# Recognition of a BolA helix and strand by a nanobody

The site on this BolA family transcriptional regulator from Gammaproteobacteria poses a problem of mixed chemistry. A helical surface displays leucine, tyrosine and isoleucine among positively charged lysines, with a strand alongside. A binder has to cover nonpolar groups while leaving their polar neighbors either a partner or access to water.

Target sequence: MLDKNIKKILEDNINEAVVEVTGDGSKYTVKIISDVFTGKSKLARHKIIYSYLNKYIQSGEIHALTIISMTKNEISDYS

Starting nanobody (VHH) sequence: QVQLVESGGGLVQPGGRLRLSCAASGFTSGINAMQWYRQSPGTERELVAAIFSLDGELDYGDSVKGRFTISRDNAKTTVYLEMNSLKPEDTATYYCSAFRGTTDYWGRGTQVTVSS

Here is the predicted structure of the unmutated complex.
């Protein structure tokens, strides 16, 4: 359920984002594709995603969060 | 009250080493990233290094890759910057920053001077 909430929040707030969320009940992995990340550092991209998920991070519902953010041009760089 | 206090700056010769520390206080859980920035007179502040709390990933500025290492203690209340092979162009005020919620918090900075 939390994975669906994470997906919805990110897709609602990040323009034309394609989001996949996986988790094992302790850790969550967010893969997100959006061209809003163009020209942004890893830190800048992390801050954007952390800001939207702040409620769950502060509550402790997200214990660990791996973020894989990419633009459409970057998709071929990932296996 | 949230505070970030940097220490460990000083004067060092080229090729030397320094370790900066940043002690965070007044934070509850929820610091999402801790960062080091630097600024020289007449320049814009630049990212030196960042560590992400939730997965331990790191980010470094291009000019410091391979020479600087960011790390964090087990209690996650102190962040370090280990600086090796220091060059005169590393001379700057170094600022610690913490990202929590939607806000960056800043320390006062510590001076690093690399000179003969």
């Amino acid at each position: 359920m939390l994975d669906k909430n994470i997906k919805k929040i990110l897709e609602d707030n990040i323009n034309e984002a394609v989001v996949e969320v996986t988790g094992d009940g302790s850790k969550y992995t967010v893969k997100i594709i959006s061209d809003v990340f163009t020209g942004k550092s890893k830190l800048a991209r992390h801050k954007i995603i952390y800001s939207y998920l702040n409620k769950y991070i502060q509550s402790g519902e997200i214990h660990a969060l791996t973020i894989i953010s990419m633009t459409k041009n970057e998709i071929s760089d990932y296996s | 009250q949230v505070q970030l206090v940097e220490s460990g700056g000083g004067l060092v010769q080229p090729g030397g080493r320094l370790r900066l520390s940043c002690a965070a206080s007044g934070f509850t859980s929820g610091i999402n990233a801790m960062q080091w920035y630097r600024q020289s007179p007449g320049t814009e502040r630049e990212l030196v290094a960042a560590i992400f709390s939730l997965d331990g990933e790191l980010d470094y500025g291009d000019s410091v890759k391979g020479r600087f290492t960011i790390s964090r203690d087990n209690a996650k209340t102190t962040v370090y910057l280990e600086m090796n092979s220091l060059k005169p162009e590393d001379t700057a005020t170094y600022y610690c920053s913490a990202f929590r919620g939607t806000t960056d918090y800043w320390g006062r900075g510590t001076q690093v001077t690399v000179s003969s």

The structures and binding effects described here are all predictions, and none has been measured. Residues are numbered sequentially along each chain, without an antibody numbering scheme. Each design applies substitutions chosen by a script to the template, the best nanobody so far.

## CDR1 at the helix and CDR2 at the strand

The first design has aspartate in place of Asn32, a CDR1 residue that rests against the target's Tyr50. It is expected to be a much weaker binder. No reliable bound structure emerges, so the new contacts are unknown. Since the two side chains are nearly the same size, the likely cost is a negative charge partly shielded from water by the aromatic ring.

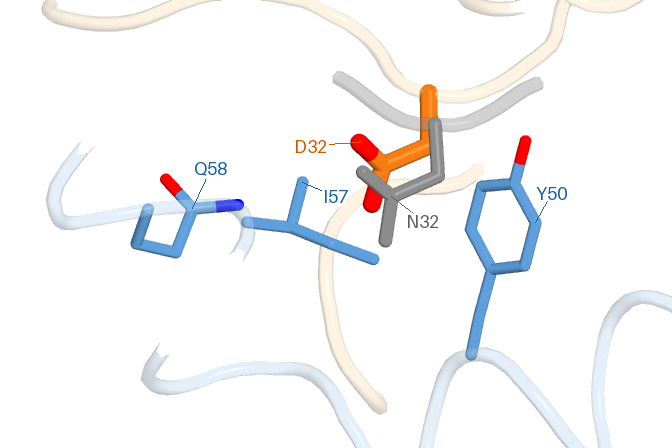
Aspartate (orange) in place of Asn32 (gray), with the target's Tyr50, Ile57 and Gln58 in blue. The close-ups each come from a single predicted structure, whose polar contacts are dashed; the discussion ignores those that don't recur across predictions.

In CDR2, glutamine is tried in place of Asp55, which lies against Leu65 and Thr66 of the target's strand. The substitution is expected to hurt, and the starting sequence remains the template. The nanobody's placement becomes uncertain, leaving open whether the added length or the lost charge is responsible.

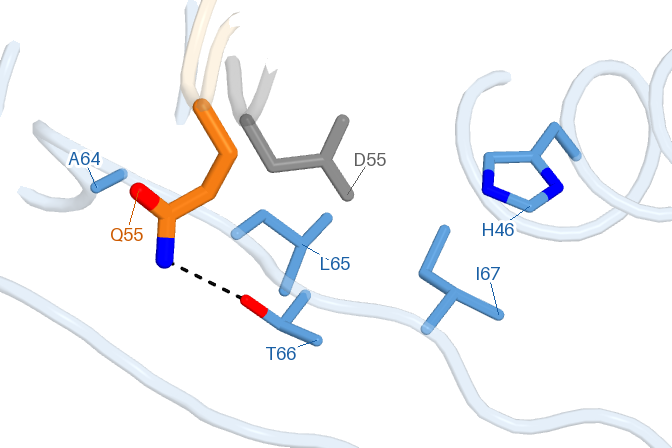
Glutamine in place of Asp55, with target residues His46 and Ala64 to Ile67.

The neighboring substitution is tryptophan in place of Leu54. This leucine sits among the target's Tyr50, Ile57, Ala64 and Leu65, and its backbone forms a hydrogen bond with that of Leu65. A far weaker binder is expected. The complex cannot be modelled with confidence, but the indole ring may be too bulky for the space between helix and strand.

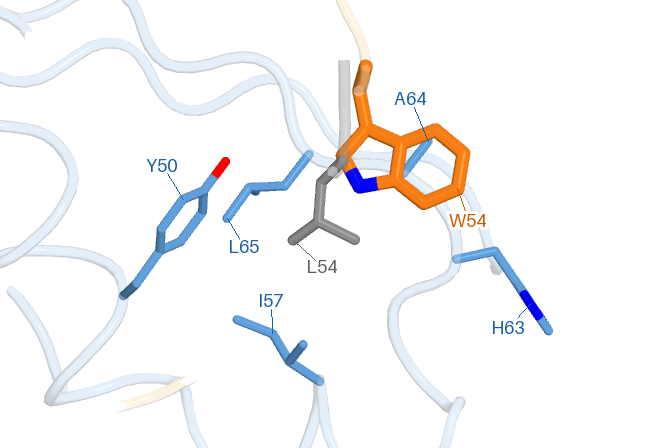
Tryptophan in place of Leu54, with the target's Tyr50, Ile57, His63, Ala64 and Leu65.

Threonine in place of Ser29 alters a CDR1 residue that only grazes the target's Gln58. Predicted binding is essentially unchanged, and serine stays. Thr29 does form a hydrogen bond to Gln58, but at the rim of an interface such a bond probably just replaces one with water.

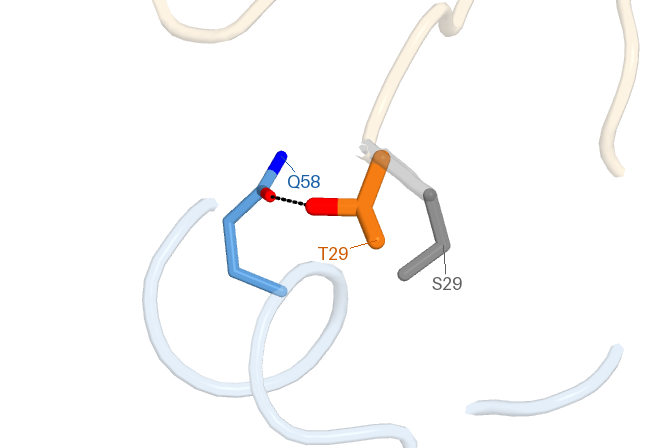
Threonine in place of Ser29, beside the target's Gln58.

Another design puts leucine in place of Asn32, the amide lying on the target's Tyr50. This is expected to be a stronger binder, and it becomes the template. Leu32 keeps the contact with Tyr50 and also reaches the target's Ile57. An uncharged side chain spanning both plausibly buries more nonpolar surface, a reading consistent with the result for aspartate.

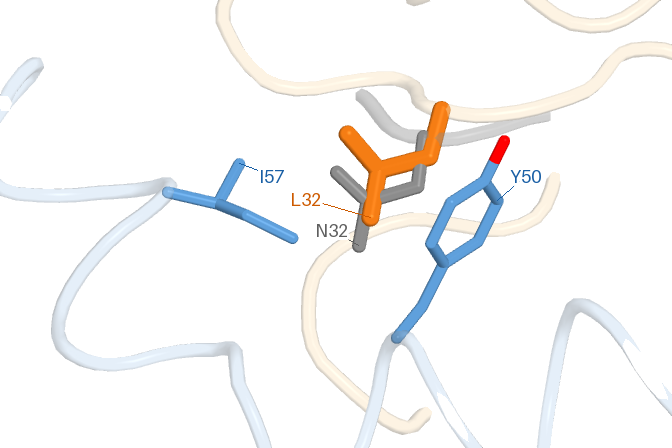
Leucine in place of Asn32, with the target's Tyr50 and Ile57.

## The helical face and the length of CDR2

Two substitutions come together: threonine in place of Leu32, which touches the target's Tyr50 and Ile57, and leucine in place of the nanobody's Ala50, which touches the target's Leu43. The pair is expected to help, and both pass into the template.

Each new residue keeps its predecessor's partners, and the nanobody's Phe52 now reaches the target's Tyr50. Elsewhere, the nanobody loses the hydrogen bonds from its Gln35 to target Lys47 and from its Leu58 backbone to target Lys42, while its Leu47 parts from Leu43. Fuller nonpolar packing may outweigh these losses, although neither substitution can be credited alone.

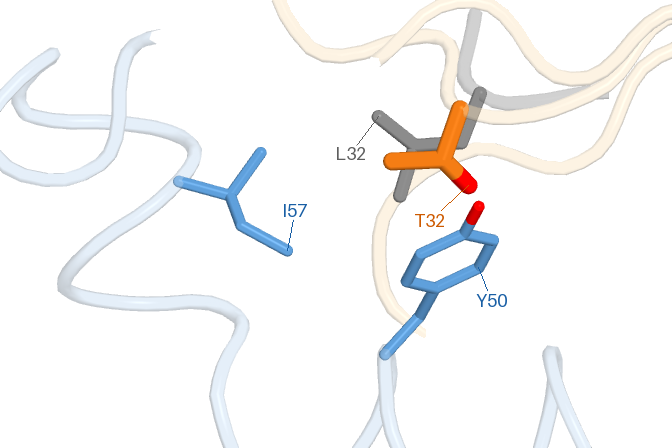
Threonine in place of Leu32, with the target's Tyr50 and Ile57.

Methionine in place of Phe52 changes a CDR2 residue that contacts Lys42, Leu43, His46 and Tyr50 along the target's helix. This is expected to hurt greatly. Met52 retains Leu43 and His46 but loses the partners at either end, which suggests that a flexible, narrow chain cannot cover the surface spanned by a flat ring.

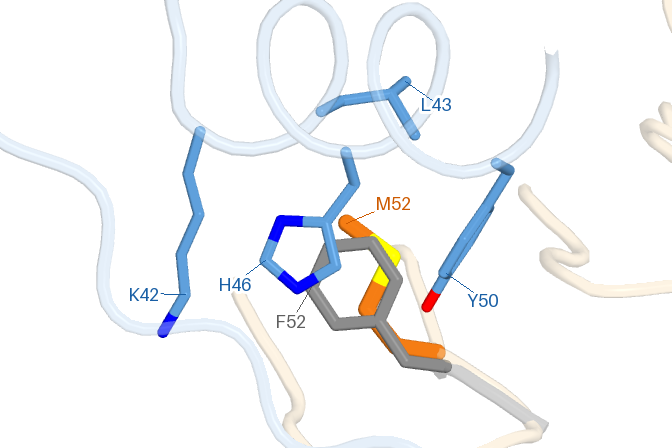
Methionine in place of Phe52, with the target's Lys42, Leu43, His46 and Tyr50.

The next design carries phenylalanine in place of Leu54, which in this template meets the target's Ile57, Ala64 and Leu65 and keeps its backbone hydrogen bond. It is expected to be a much weaker binder, and no dependable binding geometry is found. As with tryptophan, a rigid ring may crowd the recess and hold the two backbones apart.

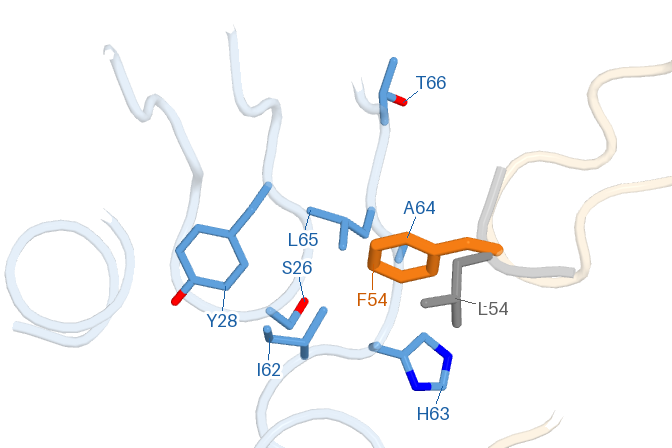
Phenylalanine in place of Leu54, overlaid on the template's pose, with target residues including Tyr28, Ala64 and Leu65.

Further along CDR2, glutamate stands in place of Asp59, which has no persistent contact with the target in this template. Little change in binding is expected, and the substitution is not kept. Glu59 forms a salt bridge with the target's Lys42 and lies against it, but the nanobody's Phe52 and Asp55 lose touch with target Tyr50 and Thr66, respectively. The gain and the losses may cancel.

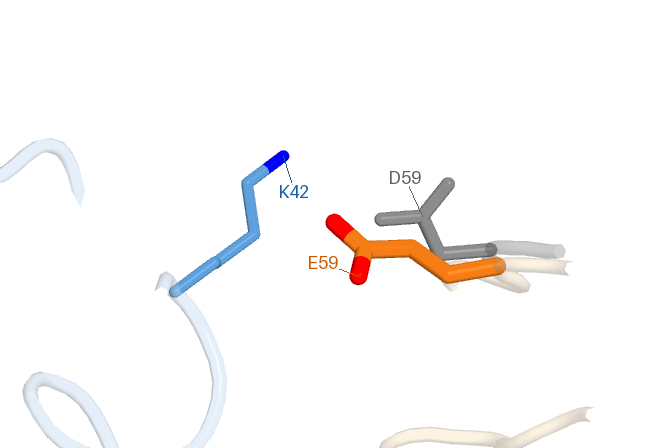
Glutamate in place of Asp59, beside the target's Lys42.

Methionine in place of Phe52 is now combined with aspartate in place of the nanobody's Glu57. The ring covers the target's helix from Lys42 to Tyr50, and the glutamate forms a salt bridge with Lys42. Together they are expected to hurt severely. Asp57 preserves the bridge, whereas Met52 touches only Lys42 and His46, and the nanobody's Asp55 leaves target Thr66. Given the result for methionine alone, losing the ring could account for the outcome.

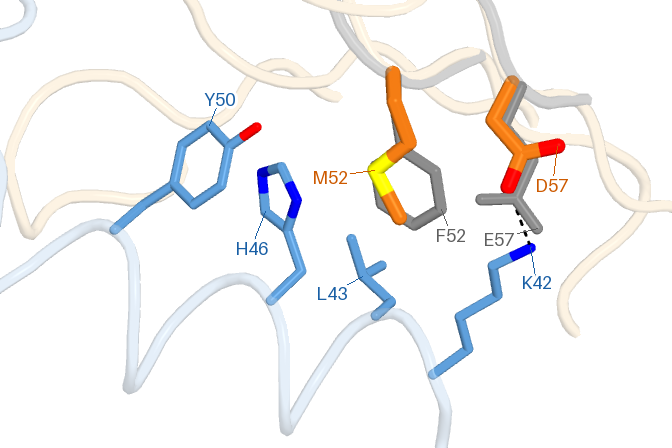
Methionine in place of Phe52 and aspartate in place of Glu57, with the target's Lys42, Leu43, His46 and Tyr50.

## CDR3 and the loops around the target's Tyr50

One design joins glutamate in place of Phe52 with glutamine in place of Arg100. Phe52 lies across the target's Lys42, Leu43, His46 and Tyr50, while Arg100, in CDR3, only brushes the target's Gln58. The expected result is a far weaker binder, with no trustworthy model of the complex. A carboxylate on a partly nonpolar patch is the likelier cause, though the two effects are not separated.

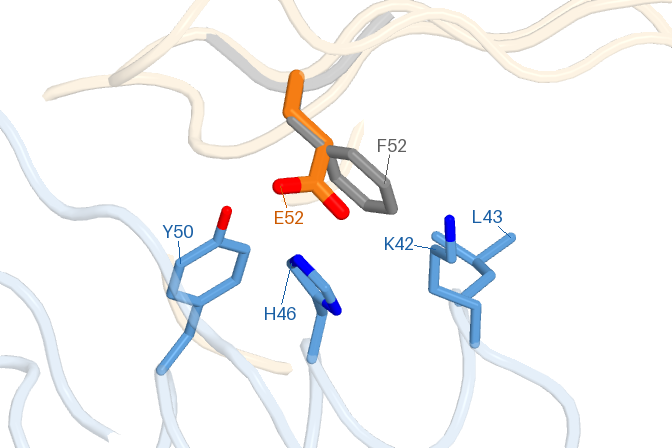
Glutamate in place of Phe52, overlaid on the template's pose, with the target's Lys42, Leu43, His46 and Tyr50.

Leucine in place of Phe99 changes the CDR3 side chain that leans on the target's Lys47 and Tyr50. It is expected to hurt a great deal. The prediction does not settle on a bound arrangement. An aromatic face may suit the tyrosine ring and the lysine's long chain better than a branched aliphatic group does.

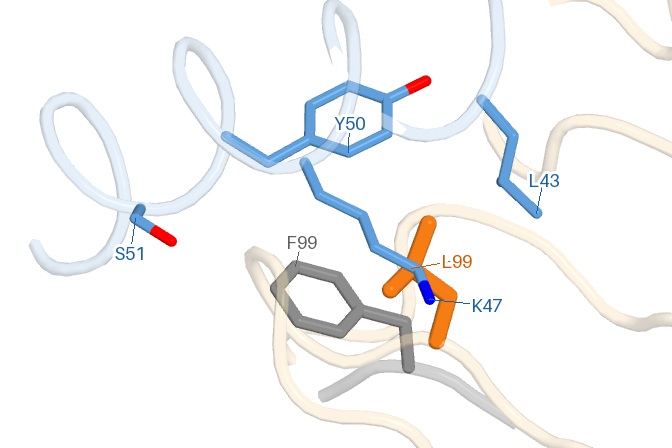
Leucine in place of Phe99, overlaid on the template's pose, with the target's Leu43, Lys47, Tyr50 and Ser51.

Leucine in place of Phe99 then appears with leucine in place of Thr32. Both original residues touch the target's Tyr50, with Phe99 also on Lys47 and Thr32 on Ile57. This design too is expected to be a much weaker binder. Leu32 meets only Tyr50, while Leu99 keeps both of the ring's partners. Because the substitution at 99 is costly by itself, merely touching those partners seems insufficient, and the area or shape of the contact may matter.

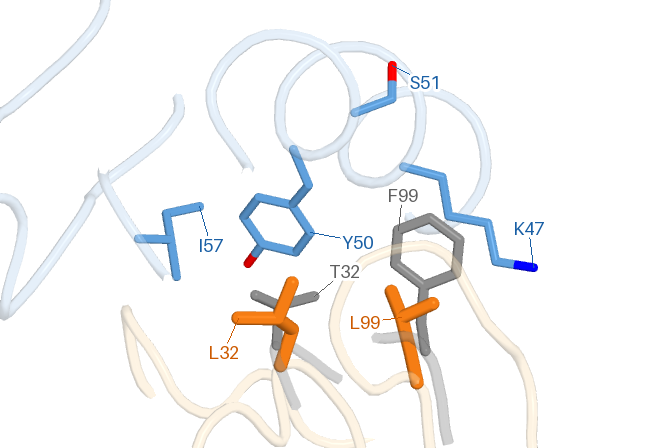
Leucine in place of both Phe99 and Thr32, with the target's Lys47, Tyr50, Ser51 and Ile57.

Between the nanobody's Phe52 and Leu54, leucine goes in place of Ser53, which makes no lasting contact with the target. A stronger binder is expected, and this design becomes the template. Leu53 has no steady partner on the target either, so the contacts do not explain the gain. An effect on the shape of CDR2 is possible.

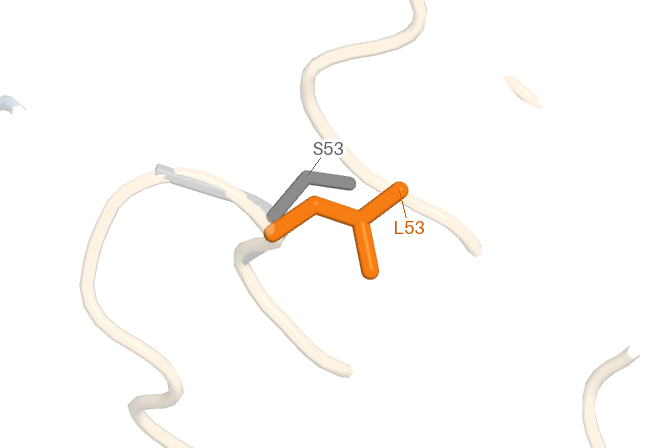
Leucine in place of Ser53, with no target residue near enough to be drawn.

Glycine in place of Thr32 removes the side chain that meets the target's Tyr50 and Ile57. The substitution is expected to hurt sharply. Gly32 scarcely reaches Tyr50 and loses Ile57, although the nanobody's Leu54, Glu57 and Phe99 gain packing against target Tyr50, Lys42 and Leu43, respectively. These additions apparently cannot make up for the uncovered patch, and glycine may also loosen CDR1.

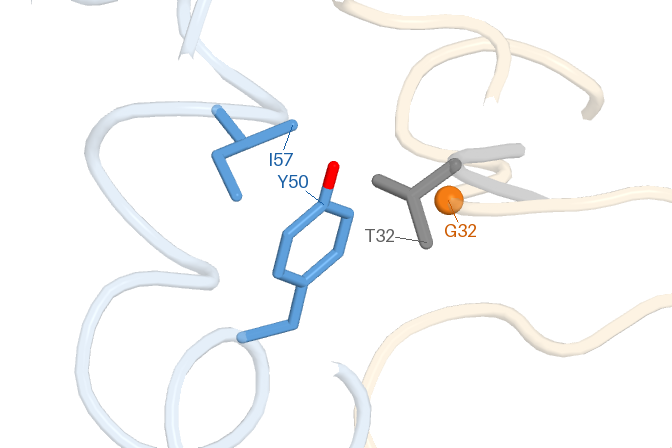
Glycine in place of Thr32, with the target's Tyr50 and Ile57.

Leucine in place of Phe99 is also tried on the template containing Leu53, where the ring still rests on the target's Lys47 and Tyr50. Once more a far weaker binder is expected, and its position on the target is unresolved. The preference for phenylalanine thus appears to survive the change in CDR2.

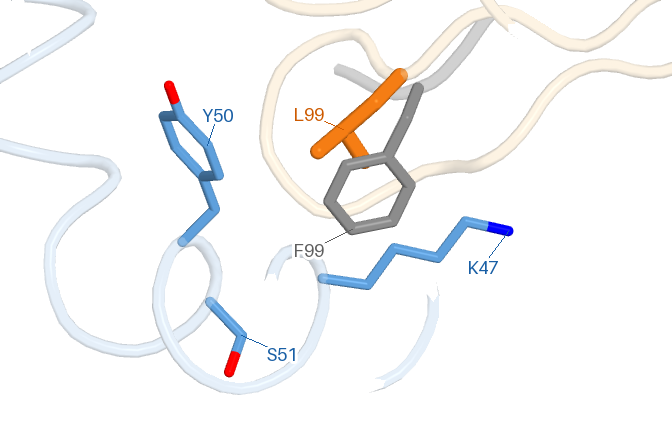
Leucine in place of Phe99, with the target's Lys47, Tyr50 and Ser51.

## The interface as a whole

The best design overall has threonine in place of Asn32, leucine in place of Ala50 and leucine in place of Ser53. It is expected to be a much stronger binder than the starting nanobody, and its interface is predicted with confidence.

Final nanobody sequence: QVQLVESGGGLVQPGGRLRLSCAASGFTSGITAMQWYRQSPGTERELVALIFLLDGELDYGDSVKGRFTISRDNAKTTVYLEMNSLKPEDTATYYCSAFRGTTDYWGRGTQVTVSS

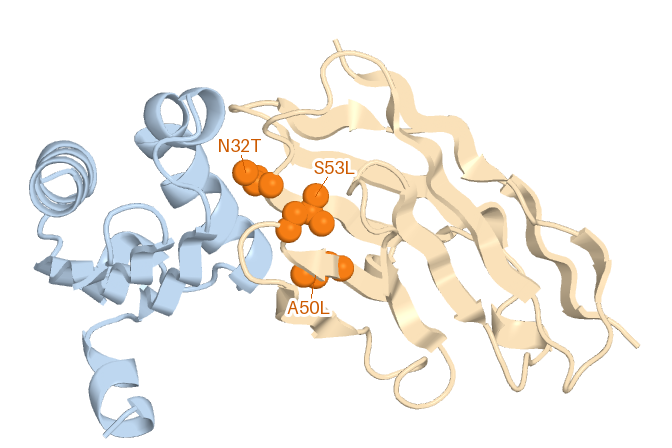
The whole final complex, with the target in pale blue, the nanobody in pale orange and the side chains that differ from the start as orange spheres.

The predictions favor a binder that surrounds the target's Tyr50 with uncharged side chains of suitable shape. Phenylalanines at nanobody positions 52 and 99 cover the helix, and position 32 needs enough nonpolar surface to reach the target's Ile57, as threonine or leucine can. At the strand, the nanobody's Leu54 combines aliphatic packing with a backbone hydrogen bond, and aspartate is preferred to glutamine at 55. Leucine is also favored at 53, for no evident reason of contact, and at 50, where it is assessed only together with Thr32.

Around this core, the nanobody's Glu57 and Asp104 pair with the target's Lys42 and Lys47, though neither bridge is tested in isolation. Extra polar contacts from nanobody positions 29 and 59 bring no clear predicted gain. The changes to avoid, by these predictions, are aspartate or glycine at 32, a bulky aromatic ring at 54, and the loss of the ring at 52 or 99.